# Designing a nanobody against a Bradyrhizobium sigma factor

The target is a sigma-70 family RNA polymerase sigma factor from an unclassified Bradyrhizobium, possibly just one domain of it.

Target sequence: MSLNPNDDRKKFATVVAPYLADAHAFARWLTHNRADAEDVVQEACIRAFRALPRFSGPNARAWLLTIVRNTAFTLLRKKRPRLWSALTN

Starting nanobody, numbered sequentially along the chain: QVQLQESGGGLVQAGGSLRLSCAKSGRDSIIFAMGWFRQAPGKEREFVAAIYVDDGSTNYADSVKGRFTILRDKGMNTAYLQMNSLEPEDTAVYYCAASFVRSIEESLYVFWGQGTQVTVSS

This is the structural model for those sequences.
Amino acid sequence: MSLNPNDDRKKFATVVAPYLADAHAFARWLTHNRADAEDVVQEACIRAFRALPRFSGPNARAWLLTIVRNTAFTLLRKKRPRLWSALTN
Amino acid sequence: QVQLQESGGGLVQAGGSLRLSCAKSGRDSIIFAMGWFRQAPGKEREFVAAIYVDDGSTNYADSVKGRFTILRDKGMNTAYLQMNSLEPEDTAVYYCAASFVRSIEESLYVFWGQGTQVTVSS
């Protein structure tokens, strides 16, 4: 649980929210599947929100998209092993 | 810069009904959920209901199931909370909130309204 929930919400709105459209687009590119991409973005947002107090900058977009990529890789490794093999080669 | 404004609160007799409205305005954003929370005097704020953009599905707190219904208009610009069979225990400030994810967890709701008072007298 965050020590300062109101500060976490404000930081999320300024650091993460502006790049959520990019996050959706990137997740769709990685997963080639709309439902998987939505699952990735949902989980990535949760991970980003929990990690946000430790984010120090400077590149919020790259930071968020890294979380999206890592989340997508976890999902694909588990649910889509053939596609995962293709992405890692 | 999402802004939420509640309306429709007031005083009602036990057994009565109220409809709360929550208008969303401000810049475009990717909102996945709109929800209602409430805080009774001296208690912690608690989840009441949520509705999700993708399929229109809903979640309700056990204490309000069958009595309250959350609804939305097209585009999720307005959410409503229809409250029927009101009890004195429903007396609280009701808050509209919005999230980027499917959740009933208060901490994941990023945007909040100022609240509207609902008072149910016996």

Every structure and every effect on binding described here comes from a computer model's judgment of the interface, not from a measurement.

## What does R102F do in CDR3?

Predicted binding is far weaker than for the starting design, our first template. The binder's Arg102 forms a backbone hydrogen bond with the target's Gln42, but with phenylalanine there, the model cannot place the nanobody reliably. A backbone bond need not depend on the side chain, so this contact alone does not explain the loss.

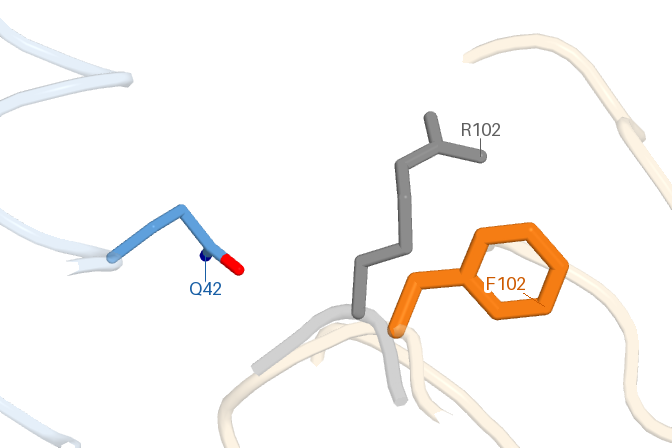
R102F near the target's Gln42, with the variant laid onto the template's pose, the old side chain in gray, the new one in orange and target residues in blue. The close-ups each come from a single predicted structure, whose polar contacts are dashed; the text goes by what most predictions agree on, which may be fewer bonds.

## How do F32H and V110G fare together?

The pair ranks far worse. In the template, Phe32 of CDR1 rests against the target's Glu38 and Gln42, while Val110 of CDR3 lies against its Arg9 and Phe12. Histidine is more polar than phenylalanine, and glycine has no side chain to pack. Either could be why no dependable binding mode emerges.

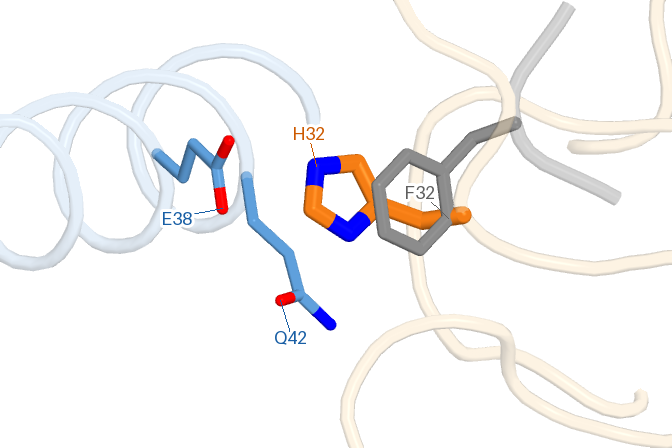
F32H beside the target's Glu38 and Gln42.

## What happens with V101W and F111I?

Predicted affinity is much lower, and the nanobody's position becomes uncertain. Its Val101 fits against the target's Gln42, Cys45 and Ile46, while its Phe111 only grazes Ala13. Tryptophan may be too bulky for the valine's site, though the second CDR3 replacement could also contribute.

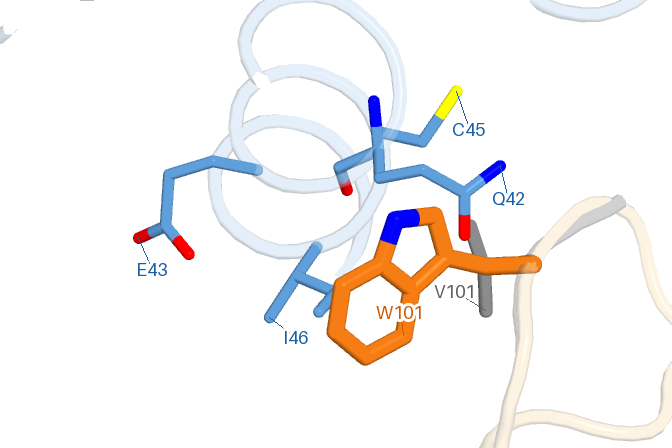
V101W among the target's Gln42, Glu43, Cys45 and Ile46, with the variant laid onto the template's pose.

## What about F32H with V110F?

This combination is predicted to be very harmful. The binder's position 110 now offers a ring in place of valine to the target's Arg9 and Phe12, yet no convincing complex forms. Both trials with histidine at 32 disturb the residue facing the target's Glu38 and Gln42, so neither is a clean test of position 110.

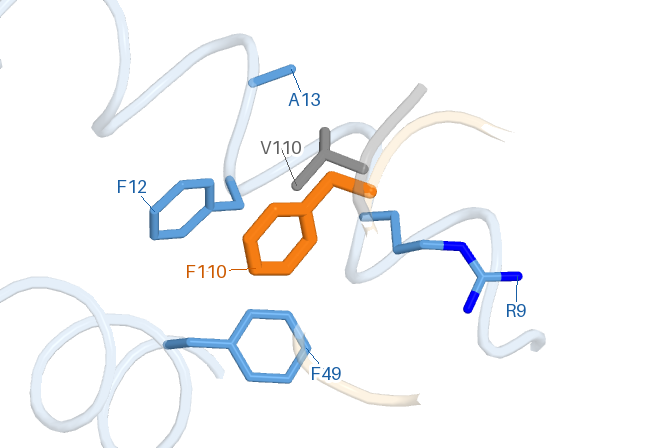
V110F with the target's Arg9, Phe12, Ala13 and Phe49.

## What does I30M do in CDR1?

Predicted binding is much stronger, and this variant becomes the template. The binder's Ile30 touches the target's Leu20, Ala21 and His24, whereas Met30 keeps Leu20 and His24 and lets go of Ala21. Extra contacts therefore cannot explain the gain. An unbranched, flexible side chain may simply settle more comfortably against this helix.

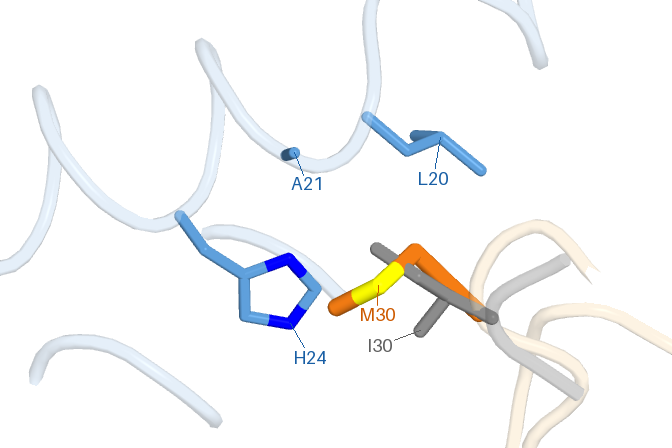
I30M beside the target's Leu20, Ala21 and His24.

## How do F32K and V110W fare together?

The design ranks better, and both replacements join Met30 in the template. The binder's Trp110 keeps the valine's contacts with the target's Arg9 and Phe12 and also reaches Phe49. Its broad ring suits aromatic neighbors and the flat end of an arginine, making it a plausible source of the gain, though it is not tested alone.

The binder's Lys32 gives up the packing against Glu38 and Gln42 and finds no lasting partner. In the framework, Arg45 no longer sits near the target's like-charged Arg9, and Trp112 loses its contact with that residue. Meanwhile, Asp54 of CDR2 comes close to the target's Glu38, pairing negative charges.

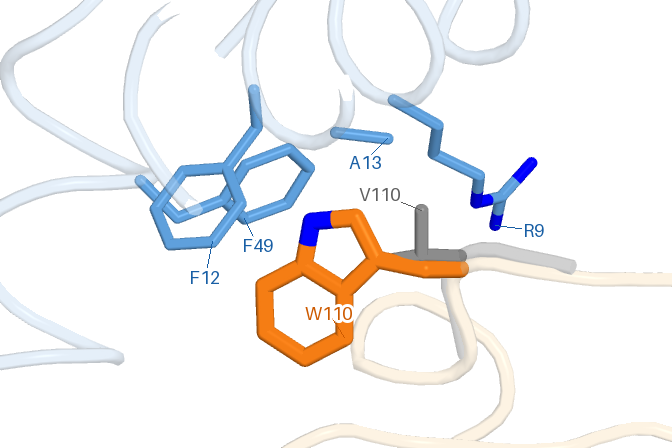
V110W with the target's Arg9, Phe12, Ala13 and Phe49.

## What follows from M30G and F100L?

Predicted binding is sharply reduced, with no trustworthy pose. In the current template, Met30 leans on the target's Leu20, and Phe100 of CDR3 covers Phe12, Ala17 and Leu20. Both replacements take away nonpolar surface from the same patch, which probably matters, but this trial cannot divide the cost between them.

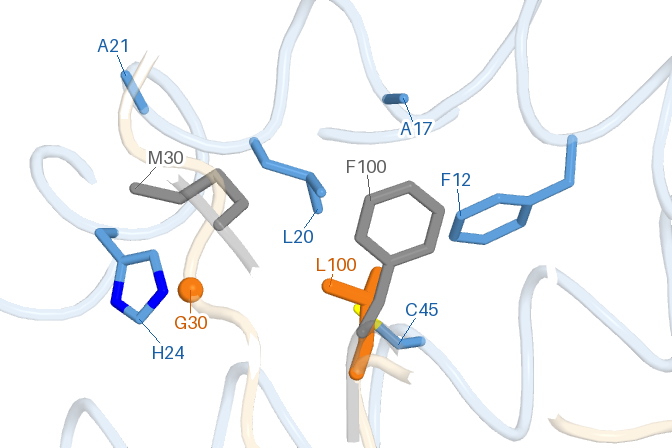
F100L and M30G near the target's Phe12, Ala17, Leu20, Ala21, His24 and Cys45.

## What do D54N and Y109V do?

Together they rank far below the template. Asparagine removes the charge that the binder's Asp54 holds near the target's Glu38, which looks sensible on paper. Valine replaces Tyr109, the CDR3 residue with a backbone hydrogen bond to the target's Arg9. The model no longer settles on a complex, so any benefit from easing the repulsion is invisible.

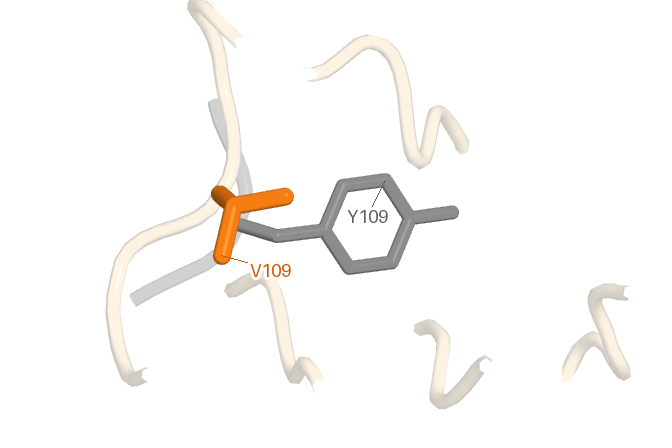
Y109V, with no target residue close enough to be drawn.

## What happens with M30I and W110V?

Predicted affinity drops steeply, and the docking becomes unreliable. These reversions remove the methionine on the target's Leu20 and the tryptophan spanning its Arg9, Phe12 and Phe49. What remains is the starting design plus F32K. That suggests Lys32 is no asset by itself, and that Met30, Trp110 or both sustain the template's advantage.

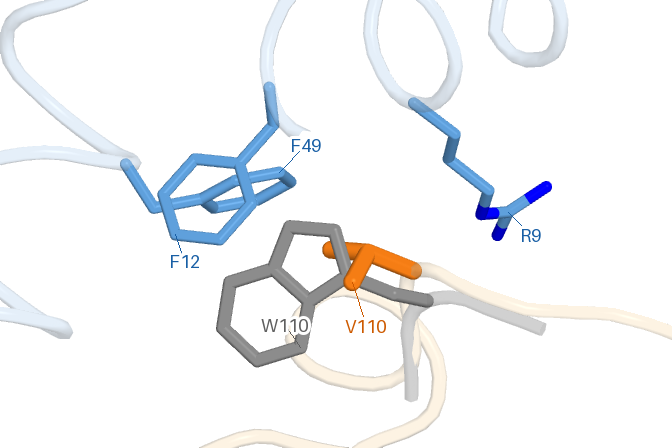
W110V beside the target's Arg9, Phe12 and Phe49.

## How does R102A fare with Y109Q?

Predicted binding is far weaker. The nanobody adopts a different pose, in which the backbone hydrogen bonds from its positions 102 and 109 to the target's Gln42 and Arg9 are gone. Ala102 holds no stable contact, and Gln109 merely brushes the target's Ala86. The original side chains may help shape CDR3, although their effects cannot be separated here.

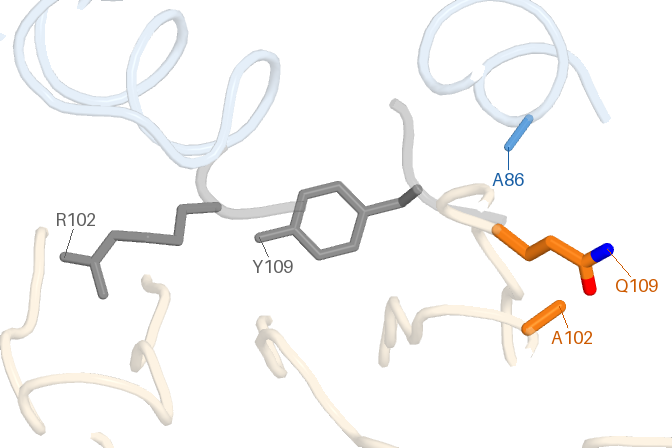
Y109Q and R102A with the target's Ala86, the old binder laid onto the new pose.

## What do D54A and E105A do?

Predicted binding is essentially unchanged, and the template stays as it is. The binder's Asp54 sits near the target's Glu38. Its Glu105, which forms a salt bridge with the target's Arg50 in the starting design, hardly reaches that residue in the template. Neither alanine keeps a consistent contact. Both acids seem to matter little, unless a small gain and a small loss cancel.

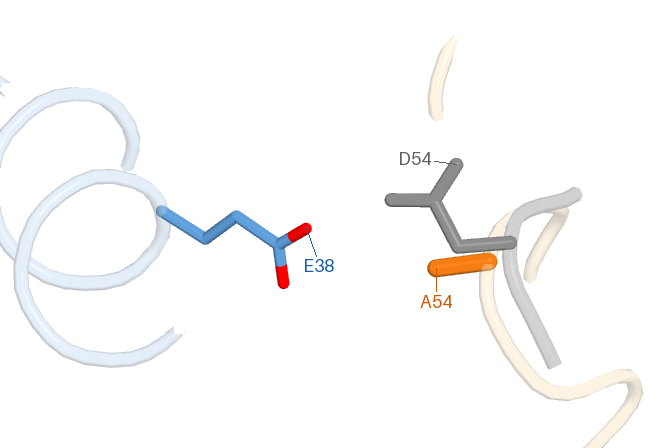
D54A near the target's Glu38.

## What does F100L do on its own?

The variant ranks far worse and has no reliable pose. Leucine is still hydrophobic, but it lacks the flat ring that the binder's Phe100 lays against the target's Phe12, Ala17 and Leu20. Shape apparently matters here as well as greasiness. This replacement is also enough to account for the earlier result with M30G, leaving the glycine's own effect unknown.

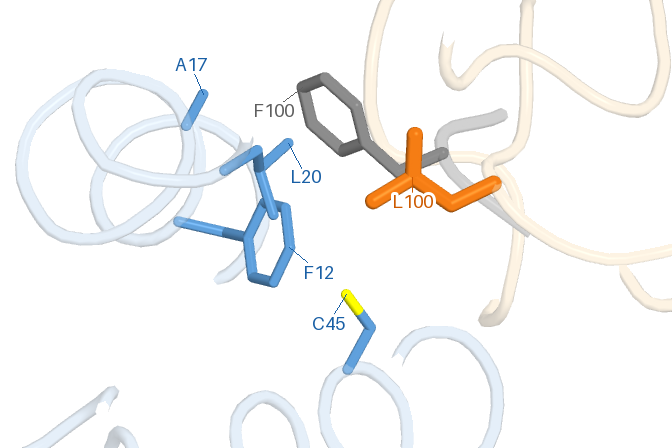
F100L among the target's Phe12, Ala17, Leu20 and Cys45.

## What about E106R and F111V?

Predicted affinity is lower. At the binder's position 106, glutamate and arginine alike only skim the target's Arg9. Phe111 packs against the target's Ala13 in the template, and the shorter valine loses that contact, although Met30 regains its touch on His24. The lost packing or the added positive charge near Arg9 could each explain the decline.

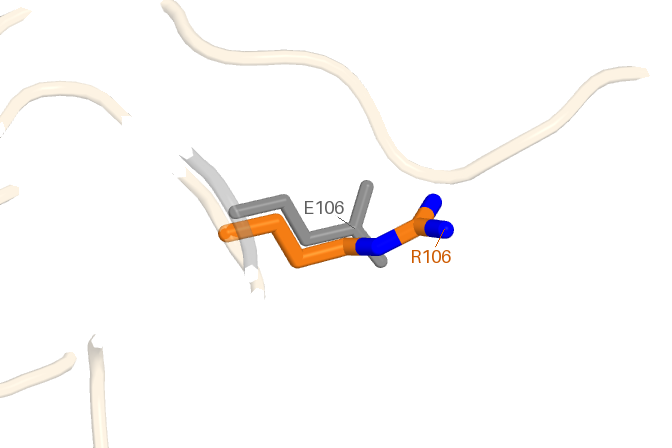
E106R, with no target residue close enough to be drawn.

## How do F100K and F111V fare together?

They are predicted to be very harmful, leaving the nanobody without a well-defined position. Lysine brings a charge to where the binder's Phe100 meets the target's nonpolar Phe12, Ala17 and Leu20, and valine again replaces the ring on Ala13. The previous trial includes F111V and suffers less, so the lysine is the likelier main cause.

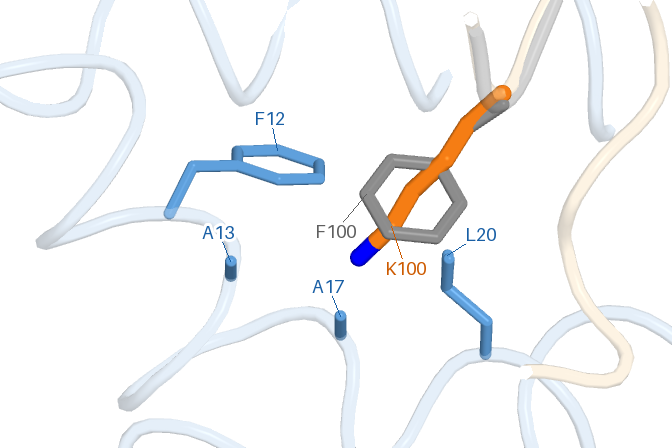
F100K near the target's Phe12, Ala13, Ala17 and Leu20, with the variant laid onto the template's pose.

## What does Y109V do on its own?

Predicted binding is greatly reduced, and no credible complex emerges. The binder's Tyr109 meets the target's Arg9 through a backbone hydrogen bond, which valine could in principle keep. Perhaps the tyrosine supports the loop shape that allows it, which would also fit the result with glutamine. The earlier pairing with D54N therefore says little about the asparagine.

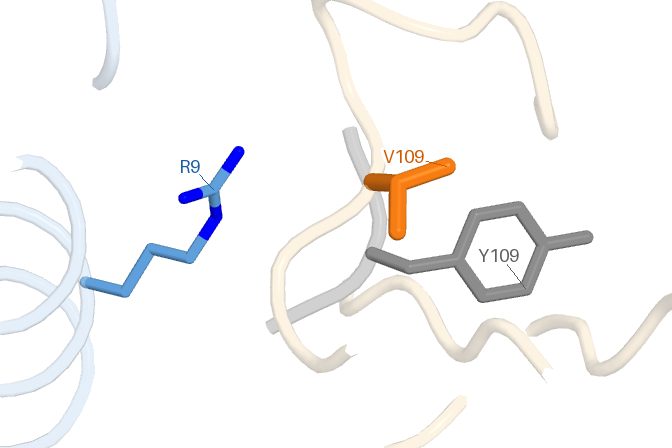
Y109V near the target's Arg9.

## What happens with F100W and R102Y?

The design ranks far worse. The binder's Trp100 keeps the target's Phe12, Ala17 and Leu20, adds Ala13 and Val16, and makes a backbone hydrogen bond to Gln42. Tyr102 preserves the arginine's backbone bond to Gln42, and Met30 touches His24.

The binder's Arg45 does return to the neighborhood of the target's Arg9, but otherwise the contacts offer little explanation, and either replacement could be responsible. A richer set of contacts does not guarantee a better prediction.

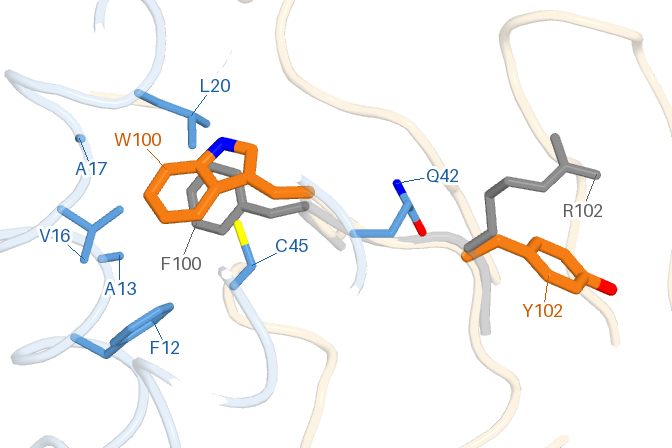
F100W and R102Y with the target's Phe12, Ala13, Val16, Ala17, Leu20, Gln42 and Cys45.

## The design with I30M, F32K and V110W

The best design overall carries these three replacements. It ranks far better than the starting nanobody, and its interface is predicted with confidence.

Final sequence: QVQLQESGGGLVQAGGSLRLSCAKSGRDSMIKAMGWFRQAPGKEREFVAAIYVDDGSTNYADSVKGRFTILRDKGMNTAYLQMNSLEPEDTAVYYCAASFVRSIEESLYWFWGQGTQVTVSS

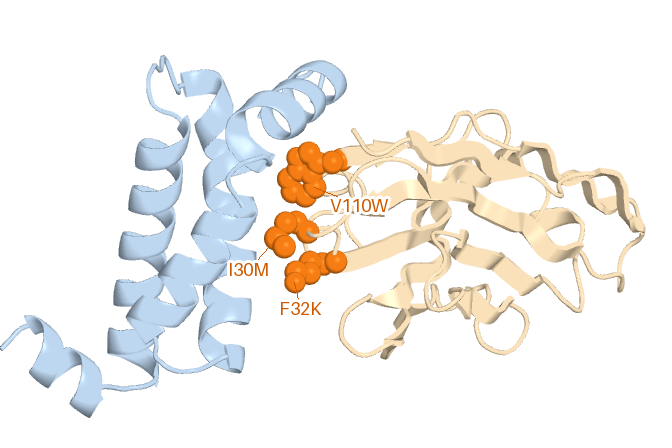
The whole final complex, with the target in pale blue, the binder in pale orange and the side chains that differ from the start as orange spheres.

## What does this target want from a binder?

The predictions favor a largely nonpolar CDR3 surface laid across the target's helices. The binder's Phe100 covers the target's Phe12, Ala17 and Leu20, and its Trp110 spans Arg9, Phe12 and Phe49. Compact Val101 fits against Gln42, Cys45 and Ile46, with Leu108 also on Ile46 and Phe111 on Ala13. In CDR1, flexible methionine at 30 is favored over isoleucine beside the target's Leu20.

The models also favor keeping the binder's Arg102 and Tyr109, which form backbone hydrogen bonds with the target's Gln42 and Arg9. Every variant that changes either one ranks far worse. By contrast, replacing the binder's Asp54 and Glu105 together with alanine is predicted to be harmless, and Lys32 has no demonstrated value of its own.

The clearest replacements to avoid are F100L, R102F and Y109V, each predicted to be very harmful alone. Lysine or tryptophan at 100, tryptophan at 101, histidine at 32, arginine at 106 and smaller residues at 111 also appear only in designs that rank worse, but always alongside another change, so those warnings are less certain.